Design review: a minibinder against a carbon-nitrogen hydrolase

The target is a carbon-nitrogen hydrolase, possibly one domain of the full protein.

Target sequence: MAARETTNARTLTIALAQYAQLELSDPSAFDHFCQSVRSICEASARDGKKIDLLAFPEMHLFGTGTAGEDEANQAQLDAAVDIPQSNGGETEFIADSLPARCAELAKELGIWLIPGTFCERNPEGGIYNTAAVFSPSGELSGSYRKICPWRPYERYTPGDSFTVIDIPGKGRLGLTVCYDAWFPELSRQVAWLGADIIVNLVRTTTPDRRQELVLARATAITNQVFVASVNAAAPQGVGQSLLVDPEGEILHDSEGSDEELLIDTIDLDAVSRVRRIGTAGSNRLWEQFRPDDPEIPLPLYEGHIKPLRWQPQQH
Starting binder sequence: VTITIVVTPVPNPDGDEPEYYAVSAVVDDDDGDDARVEQSVIVKAYLVEKAARRIERRVRRRLRRR

Predicted complex (target, then binder):
């Protein structure tokens, strides 16, 4: 029996891996990670649902267990990796490095892989908390350094730039990390840079996850984009991972903290459709302003809302 | 429209007994199109029933919104 294929559809099969954080102290952790990823992809493909993008939680490969704060920080410093820079060609990984091995895994499986965030070495001292996206060709498609570390508990150096990655033929992927999602400015910039979906990689252990669920839905509504929030499972997270559509509806979710892989296929054309049609035939946020409307000062940012530029970047 | 929940074991490379199960919502629109997997979740055995109810509810809501 052959299914009728929809050509030119901008569909993305995304998998949110609500899995327990793996420990730096476990020498078998990465091999177990790779085997888990292979098993996930094989099972999903066998059931008729090939995964395009597989995302893991914040710091998934960099667990420090029950170590005290200073000991945990030192363990992450000792494990820090270098994330390659793009030079317009093939990615040059350090051989057998963790990023190289993740890229090889993504290529082996023909998927877009976000294995969580990395402890990235800062040459000036310390580390960044860095999301990395590996392509099906084994390249680094982009990376994003967390802008808003969860102070005072996190010592990461803040990032200073935004990342949106093209997934050819499907759409654009924006990245945030955990506490970043509490800052509407960050998600707004990612949406304006043309993201169709924002993937937030999370490790929340506290009861305020219930607020993060609200923030994920609000972010989706106010930017009219998909939002995926991938949180770690117990014991290093409270789970409740979710996928939200551009109208703020929860498409898929975990209701608890157990390990779950959430798999869904989404139509990224819904972003442009909702922006054009609006919710209930209304709420067309990106058509709000007329060309002759006044510029609105934003003194906190030393800028203005400019009606002539009030829309997400197009490709 | 028919929603069928299909449960299949995920092969366990470390043992004989499956540790995880794929729970999939398969949709048949009754209009002659082939059935499709609409949504899935992979969980441990003790979560299968709960996951099945959750994804059936989510998929039914999605289809009503179309």
């Amino acid at each position: 029996m052959a299914a009728r294929e929809t050509t030119n559809a901008r569909t993305l099969t995304i998998a949110l891996a609500q899995y327990a954080q793996l420990e730096l102290s476990d020498p078998s952790a990465f091999d177990h990670f790779c085997q888990s990823v292979r098993s996930i992809c094989e099972a999903s493909a066998r059931d008729g649902k090939k995964i395009d993008l597989l995302a893991f939680p914040e710091m998934h490969l960099f667990g420090t267990g029950t170590a005290g704060e200073d000991e945990a920080n030192q363990a992450q410093l000792d494990a820090a990796v270098d994330i390659p820079q793009s030079n317009g060609g093939e990615t040059e990984f350090i051989a057998d490095s963790l990023p190289a091995r993740c890229a090889e895994l993504a290529k082996e499986l023909g998927i877009w892989l976000i294995p969580g965030t990395f402890c990235e070495r800062n040459p000036e001292g310390g580390i960044y908390n860095t999301a990395a996206v590996f392509s099906p060709s084994g390249e680094l498609s982009g990376s994003y350094r967390k802008i808003c570390p969860w102070r005072p508990y996190e010592r990461y150096t803040p990032g200073d730039s935004f990342t949106v990655i093209d997934i050819p033929g499907k759409g654009r992927l924006g990245l945030t990390v955990c506490y970043d999602a509490w800052f509407p400015e960050l998600s707004r910039q990612v949406a304006w840079l043309g993201a169709d979906i924002i993937v937030n990689l999370v490790r929340t252990t506290t009861p305020d996850r219930r607020q993060e669920l609200v923030l994920a839905r609000a972010t989706a509504i106010t930017n009219q984009v998909f939002v995926a929030s991938v949180n770690a499972a117990a014991p290093q997270g409270v789970g409740q991972s979710l996928l939200v559509d551009p109208e703020g509806e929860i498409l898929h979710d975990s209701e608890g903290s157990d390990e779950e892989l959430l798999i869904d296929t989404i139509d990224l054309d819904a972003v442009s459709r909702v922006r054009r049609i609006g919710t209930a035939g209304s709420n067309r946020l990106w058509e709000q302003f007329r060309p002759d409307d006044p510029e609105i000062p934003l003194p906190l940012y030393e800028g203005h809302i400019k009606p002539l530029r009030w829309q997400p970047q197009q490709h | 429209v028919t929603i069928t929940i299909v449960v299949t074991p995920v092969p366990n490379p470390d043992g004989d007994e499956p540790e995880y199960y794929a729970v999939s919502a398969v949709v048949d629109d009754d209009d002659g199109d082939d059935a499709r997997v609409e949504q899935s979740v992979i969980v441990k055995a003790y979560l299968v029933e709960k996951a099945a109810r959750r994804i059936e509810r989510r998929v039914r809501r999605r289809l009503r919104r179309r």

All structures, contacts and binding outcomes below are predictions from a computational model; none was measured in an experiment.

The first variant carried V37A + Q39H + Y46K + R61H. Predicted affinity of the binder for the target, with the starting design as reference, decreased by a large margin, so the starting design remained the baseline. V37, on a binder strand, had lain against target K49 and made a backbone H-bond to it; A37 kept only slight contact. On the same strand, the Q39 side chain had H-bonded to D264 and to the backbone of L251 while packing against H252 and D264, whereas H39 reached only H252. On the helix, Y46 had both H-bonded to and packed against D258, and K46 kept little of that. R61 exchanged a salt bridge with E249 for an H-bond. The likely reason is the combined loss of side-chain contact, though the four mutations cannot be separated.

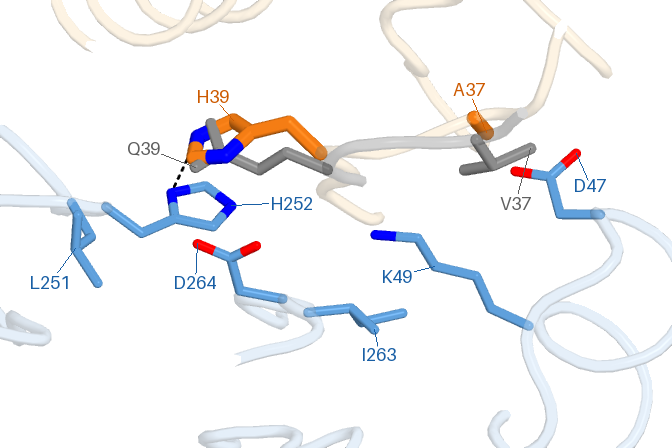
Close-up of Q39H and V37A, with the old side chains in gray, the new ones in orange and target residues including K49, L251, H252 and D264 in blue. The close-ups each come from a single predicted structure, whose polar contacts are dashed; a bond that most other predictions lack is treated as absent in the text.

The next variant combined P11K + Q39N. The predicted change in binding was a decrease, and the starting design stayed as the baseline. Position 11 sits in a loop at the edge of the interface, where P11 had only slight contact with target R46 and K11 had only slight contact with S39. The clearer change was at position 39: N39 still packed against H252 and D264 but lost the H-bonds to D264 and to the L251 backbone. Asparagine is shorter than glutamine and still polar, so it probably gave up those bonds without adding nonpolar surface in return.

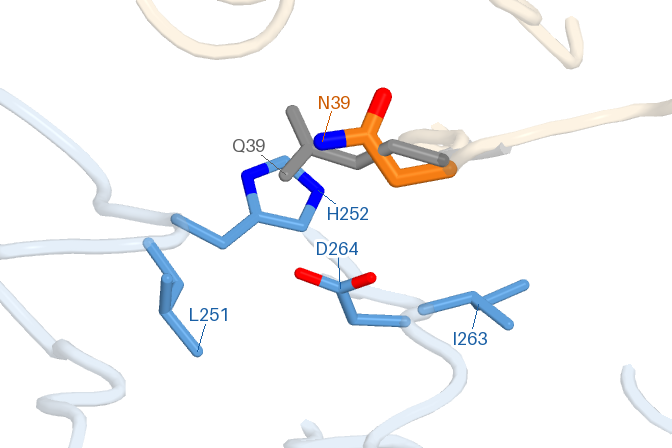
Close-up of Q39N beside target residues L251, H252, I263 and D264.

D14K + Q39L followed. In comparison to the baseline, the binder carrying these mutations showed a predicted gain in affinity for the target, and both were carried forward as the new baseline. D14 sits in a loop and had no lasting contact with the target; K14 packed against H32 on a target helix. L39 lost the same H-bonds that N39 had lost, yet kept the packing against H252 and D264. Elsewhere, V10 gained contact with S39 and R61 with E249. Leucine is nonpolar, so its packing may have more than repaid the lost H-bonds, but the share owed to K14 is unknown.

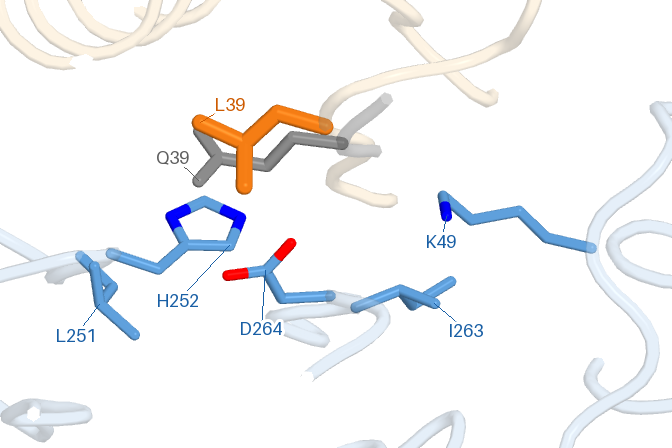
Close-up of Q39L beside target residues K49, L251, H252, I263 and D264.

The next variant placed T8E + L39F on that baseline. Predicted affinity relative to the baseline fell sharply, and neither mutation was kept. T8, on the first binder strand, had H-bonded to R46 and D47 on a target helix; E8 instead put a negative charge close to D47. F39 still packed against H252 but no longer against D264. On the binder helix, R58 lost its packing against I250, and R61 lost both its packing and its salt bridge with E249. Repulsion between E8 and D47 is a plausible contributor, though F39 may share the blame.

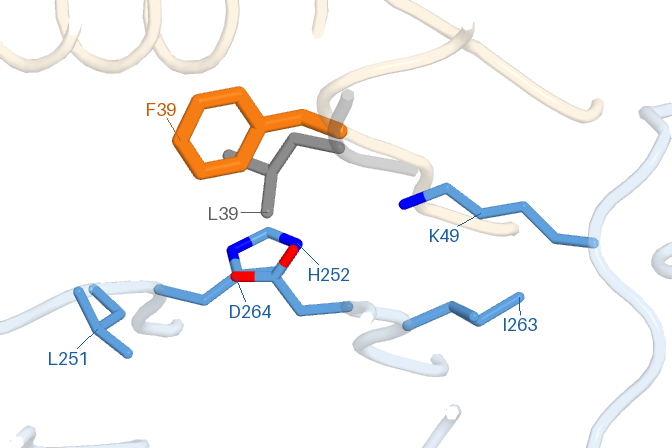
Close-up of L39F beside target residues K49, L251, H252, I263 and D264.

Y20A + L47R came next. The predicted change in binding was none to speak of: affinity was about the same, and the baseline was left as it was. Y20, on the second strand, had H-bonded to E259, and A20 had no lasting contact. On the helix, L47 had packed against D258, while R47 formed a salt bridge with it. R58 gained a side-chain H-bond to the I250 backbone and V41 gained packing against E260, but R61 lost its contacts with E249 and R65 its salt bridge with D245. The new charge pair at D258 may have offset the loss at position 20.

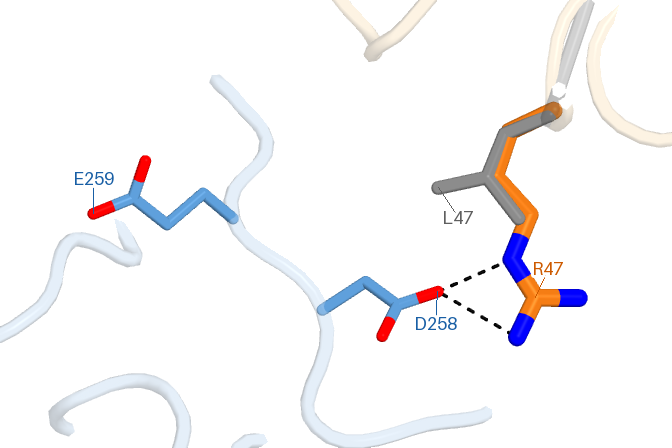
Close-up of L47R beside target residues D258 and E259.

The following variant carried P9Q + R62Y. In comparison to the baseline, it showed a large predicted loss of affinity for the target and was dropped. P9, on the first strand, had made a backbone H-bond to R46. R62, on the helix, had formed a salt bridge with D264 and a side-chain H-bond to the backbone of L251. The model did not place this variant reliably, so its new contacts cannot be read. Tyrosine carries no positive charge, however, and could not have replaced the salt bridge to D264.

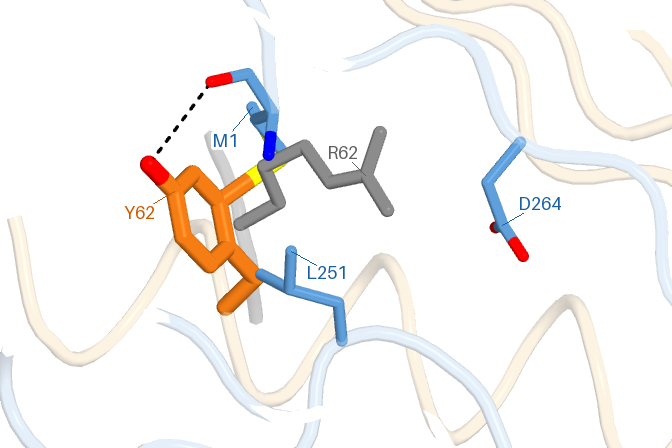
Close-up of R62Y beside target residues M1, L251 and D264.

Position 62 changed again in R62L + R65Y. Predicted affinity, with the baseline as reference, decreased by a large margin, and the baseline stood. L62 packed against L251 but lost the salt bridge with D264. R65, near the end of the helix, had formed salt bridges with D245 and E247 and packed against E249; Y65 kept the packing and H-bonded to E247. R58 and V41 picked up some contact, but T8 lost its H-bonds to R46 and D47, and Y20 its H-bond to E259. The likely problem was the removal of two positive charges facing an acidic stretch of the target.

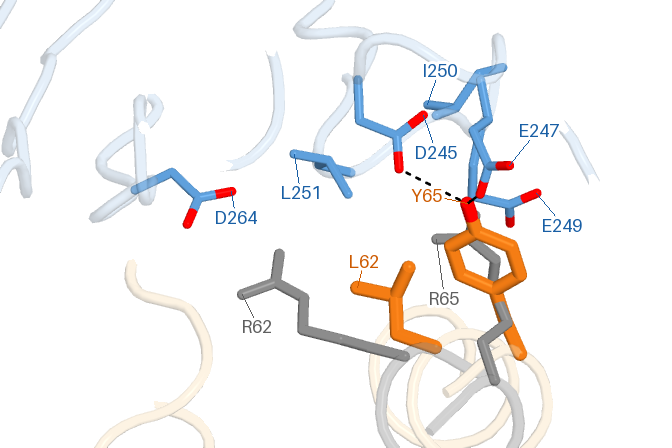
Close-up of R65Y and R62L beside target residues including D245, E247, E249, L251 and D264.

The next variant was K14D + L39Q + I55L + V59I, the first two restoring the starting residues. The predicted change in binding was a large decrease, and the baseline was unchanged. D14 lost the contact with H32. Q39 regained the H-bond to the L251 backbone, bonded to H252 and D264, and still packed against both. I55 and V59, on the helix, had little or no contact before or after. R54 and R58 shifted among their neighbors, and R57 lost its salt bridge with E255. The result fits the earlier preference for K14 and L39 together, but the contacts do not explain so large a drop.

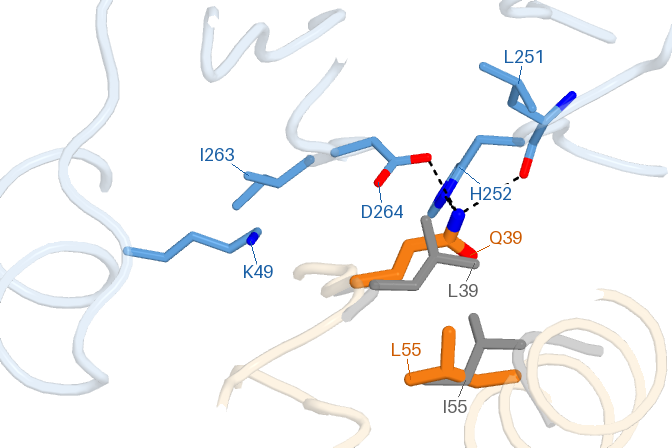
Close-up of L39Q and I55L beside target residues K49, L251, H252, I263 and D264.

L39Y + S40L + V43N + R57N was tried next. In comparison to the baseline, this binder showed a large predicted loss of affinity for the target, and none of the four was kept. In the baseline, L39 packed against H252 and D264, and its neighbor S40 made backbone H-bonds to H252 and I263 while also packing against I263. V43, further along the strand, lay against E260, and R57 on the helix formed a salt bridge with E255. The modelled placement of the variant was too uncertain to show what replaced these. Neutral N57 could not have kept the charge pair with E255, which is at most part of the explanation.

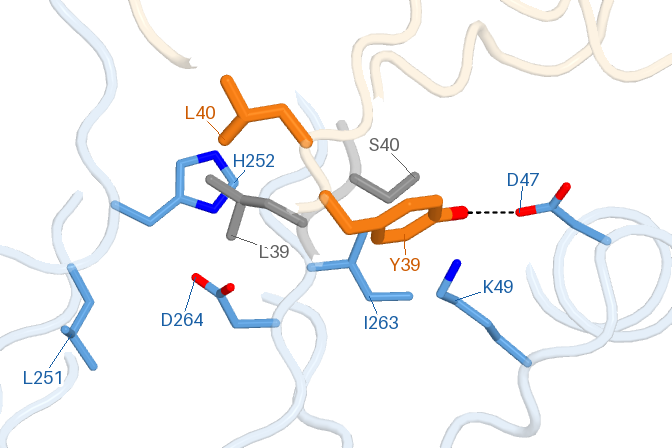
Close-up of L39Y and S40L beside target residues including K49, L251, H252, I263 and D264.

The next variant paired V10N + Y20A. Predicted affinity relative to the baseline decreased, and the baseline held. V10, in a loop, had packed against S39 and A43 on a target helix; N10 H-bonded to R46 instead. A20 again lost the H-bond to E259. Nearby, P11 gained packing against R46, while T8 lost its H-bonds to R46 and D47 and P9 its backbone H-bond to R46. Since Y20A had been tolerated alongside L47R, V10N is the likelier source of the loss, perhaps because a polar side chain replaced nonpolar packing.

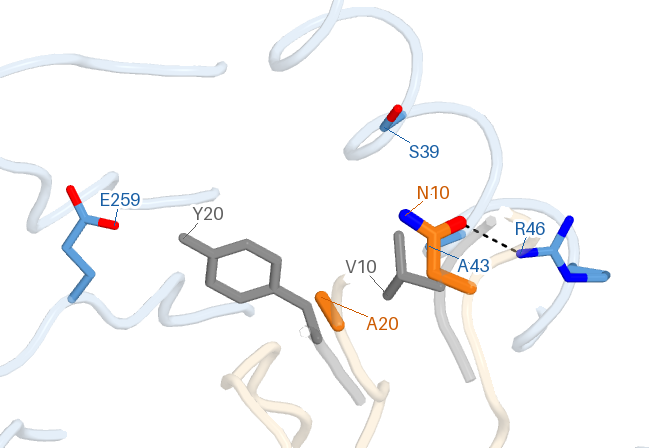
Close-up of V10N and Y20A beside target residues S39, A43, R46 and E259.

Y20F + S24N + K44R + R61E came next. The predicted change in binding was an increase, and all four mutations joined the baseline. F20 kept only slight contact with Y19 and E259. N24, on the second strand, H-bonded to D47, which S24 had not reached. On the third strand, R44 formed a salt bridge with E259, where K44 had made only slight contact. Against this, E61 lost the packing and salt bridge with E249, and R65 lost its salt bridge with E247. The new polar contacts at positions 24 and 44 may have outweighed those losses, but no single mutation can be credited.

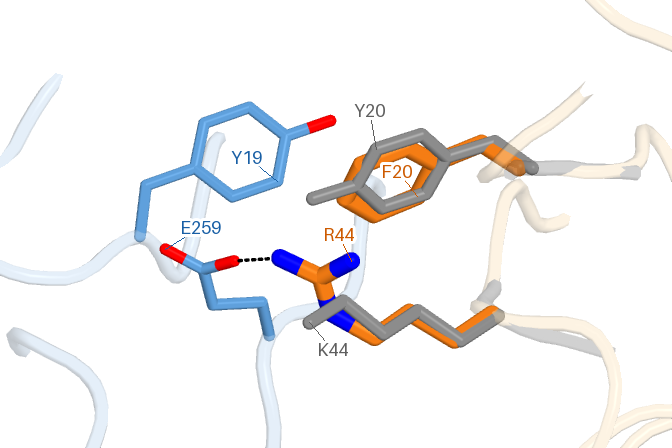
Close-up of Y20F and K44R beside target residues Y19 and E259.

On this new baseline, the next variant carried P13Q + V37E. In comparison to the baseline, it showed a large predicted loss of affinity for the target and was not kept. P13, in a loop, had packed against Q35 on a target helix, and V37 had its packing and backbone H-bond with K49. Glutamate opposite a lysine might look favorable on paper, but the model gave no dependable placement for this variant, so the contacts do not explain the result.

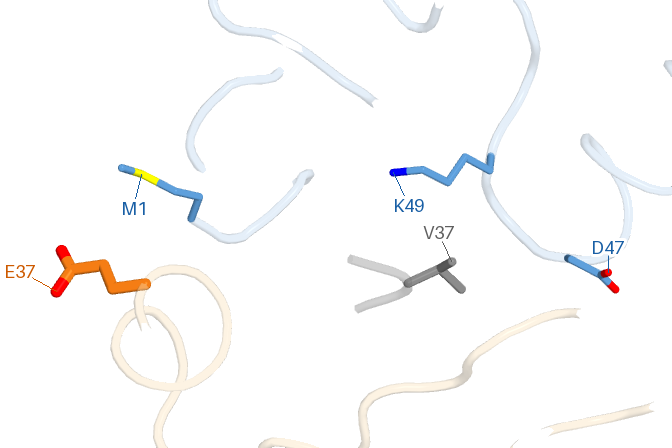
Close-up of V37E, with the variant laid onto the earlier design's pose, beside target residues M1, D47 and K49.

V1M + F20R + L39Y + V41R followed. Predicted affinity, with the baseline as reference, decreased, and the baseline was retained. Position 1 had no lasting contact in either form. R20 gained a salt bridge with E259. R41 gained a salt bridge with E260 and H-bonds to H252 and the D253 backbone, along with packing against H252 and L262. Y39 H-bonded to the L251 backbone and packed against L251 and H252, but lost D264. S40 also lost its backbone H-bond to H252, and V43 its packing against E260. The added charged contacts probably did not make up for this disturbance along the strand.

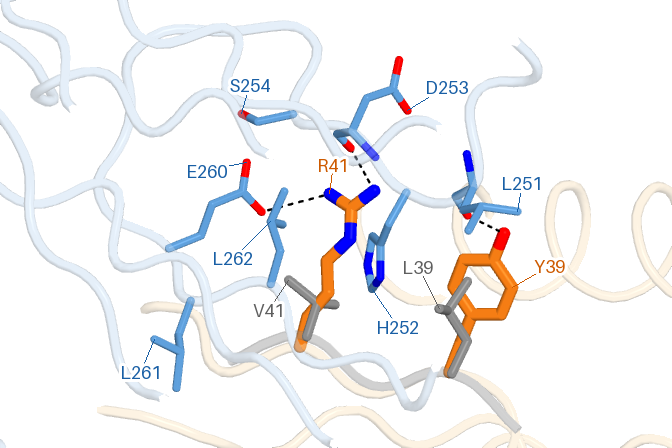
Close-up of V41R and L39Y beside target residues including L251, H252, D253, E260 and L262.

The last variant was N24Y + R36T + R44K + Y46K. The predicted change in binding was a decrease, so the baseline stood. Y24 packed against D47 but lost the H-bond. K44 fell back to slight contact with E259, and K46 likewise with D258. Position 36 had no lasting contact before or after. Weaker polar contact with three acidic target residues is the likely reason, with no way to divide it among the mutations.

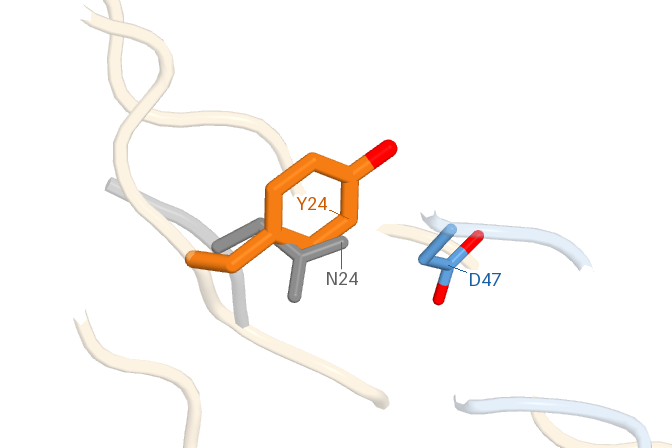
Close-up of N24Y beside target residue D47.

The best design overall was therefore the baseline carrying D14K, Y20F, S24N, Q39L, K44R and R61E, with a better predicted affinity than the starting design.

Final binder sequence: VTITIVVTPVPNPKGDEPEFYAVNAVVDDDDGDDARVELSVIVRAYLVEKAARRIERRVRERLRRR

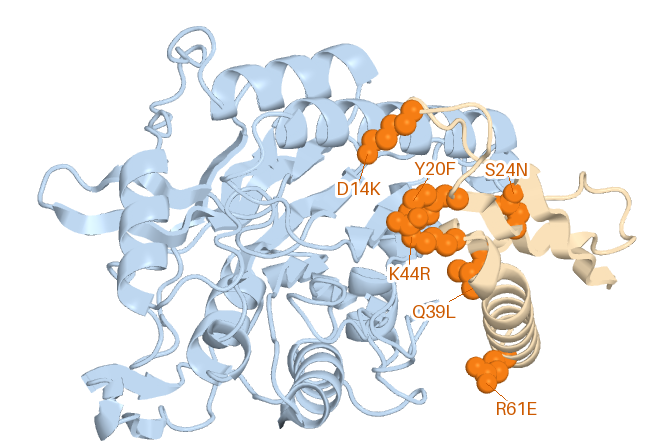
The whole final complex, with the target in pale blue, the binder in pale orange and the side chains that differ from the start as orange spheres.

The predictions favor a binder that pairs one strand with the target's edge and lays a positively charged helix along its acidic residues. On the strand, S40 and I42 make backbone H-bonds to H252, I263 and L261. V37 should stay nonpolar and larger than alanine, since A37 and E37 both came with large predicted losses. At position 39, leucine against H252 and D264 did best; histidine, asparagine, phenylalanine, tyrosine and a return to glutamine all appeared in weaker variants, though always with other mutations. Arginine at 44 suits E259 better than lysine in the modelled contacts.

On the helix, R62 deserves protection for its salt bridge with D264, as both replacements accompanied large predicted losses. R54, R57 and R58 serve the acidic residues D253, E255 and E260, and Y46 suits D258 better than lysine appears to. Near the target's helix, the predictions favor a nonpolar V10, K14 against H32 and N24 bonded to D47, and they advise against an acidic residue at position 8. Positions 20 and 61 look more forgiving: A20 was tolerated once, and F20 and E61 both sit in the best design. Because every variant combined mutations, these preferences are best tested one at a time.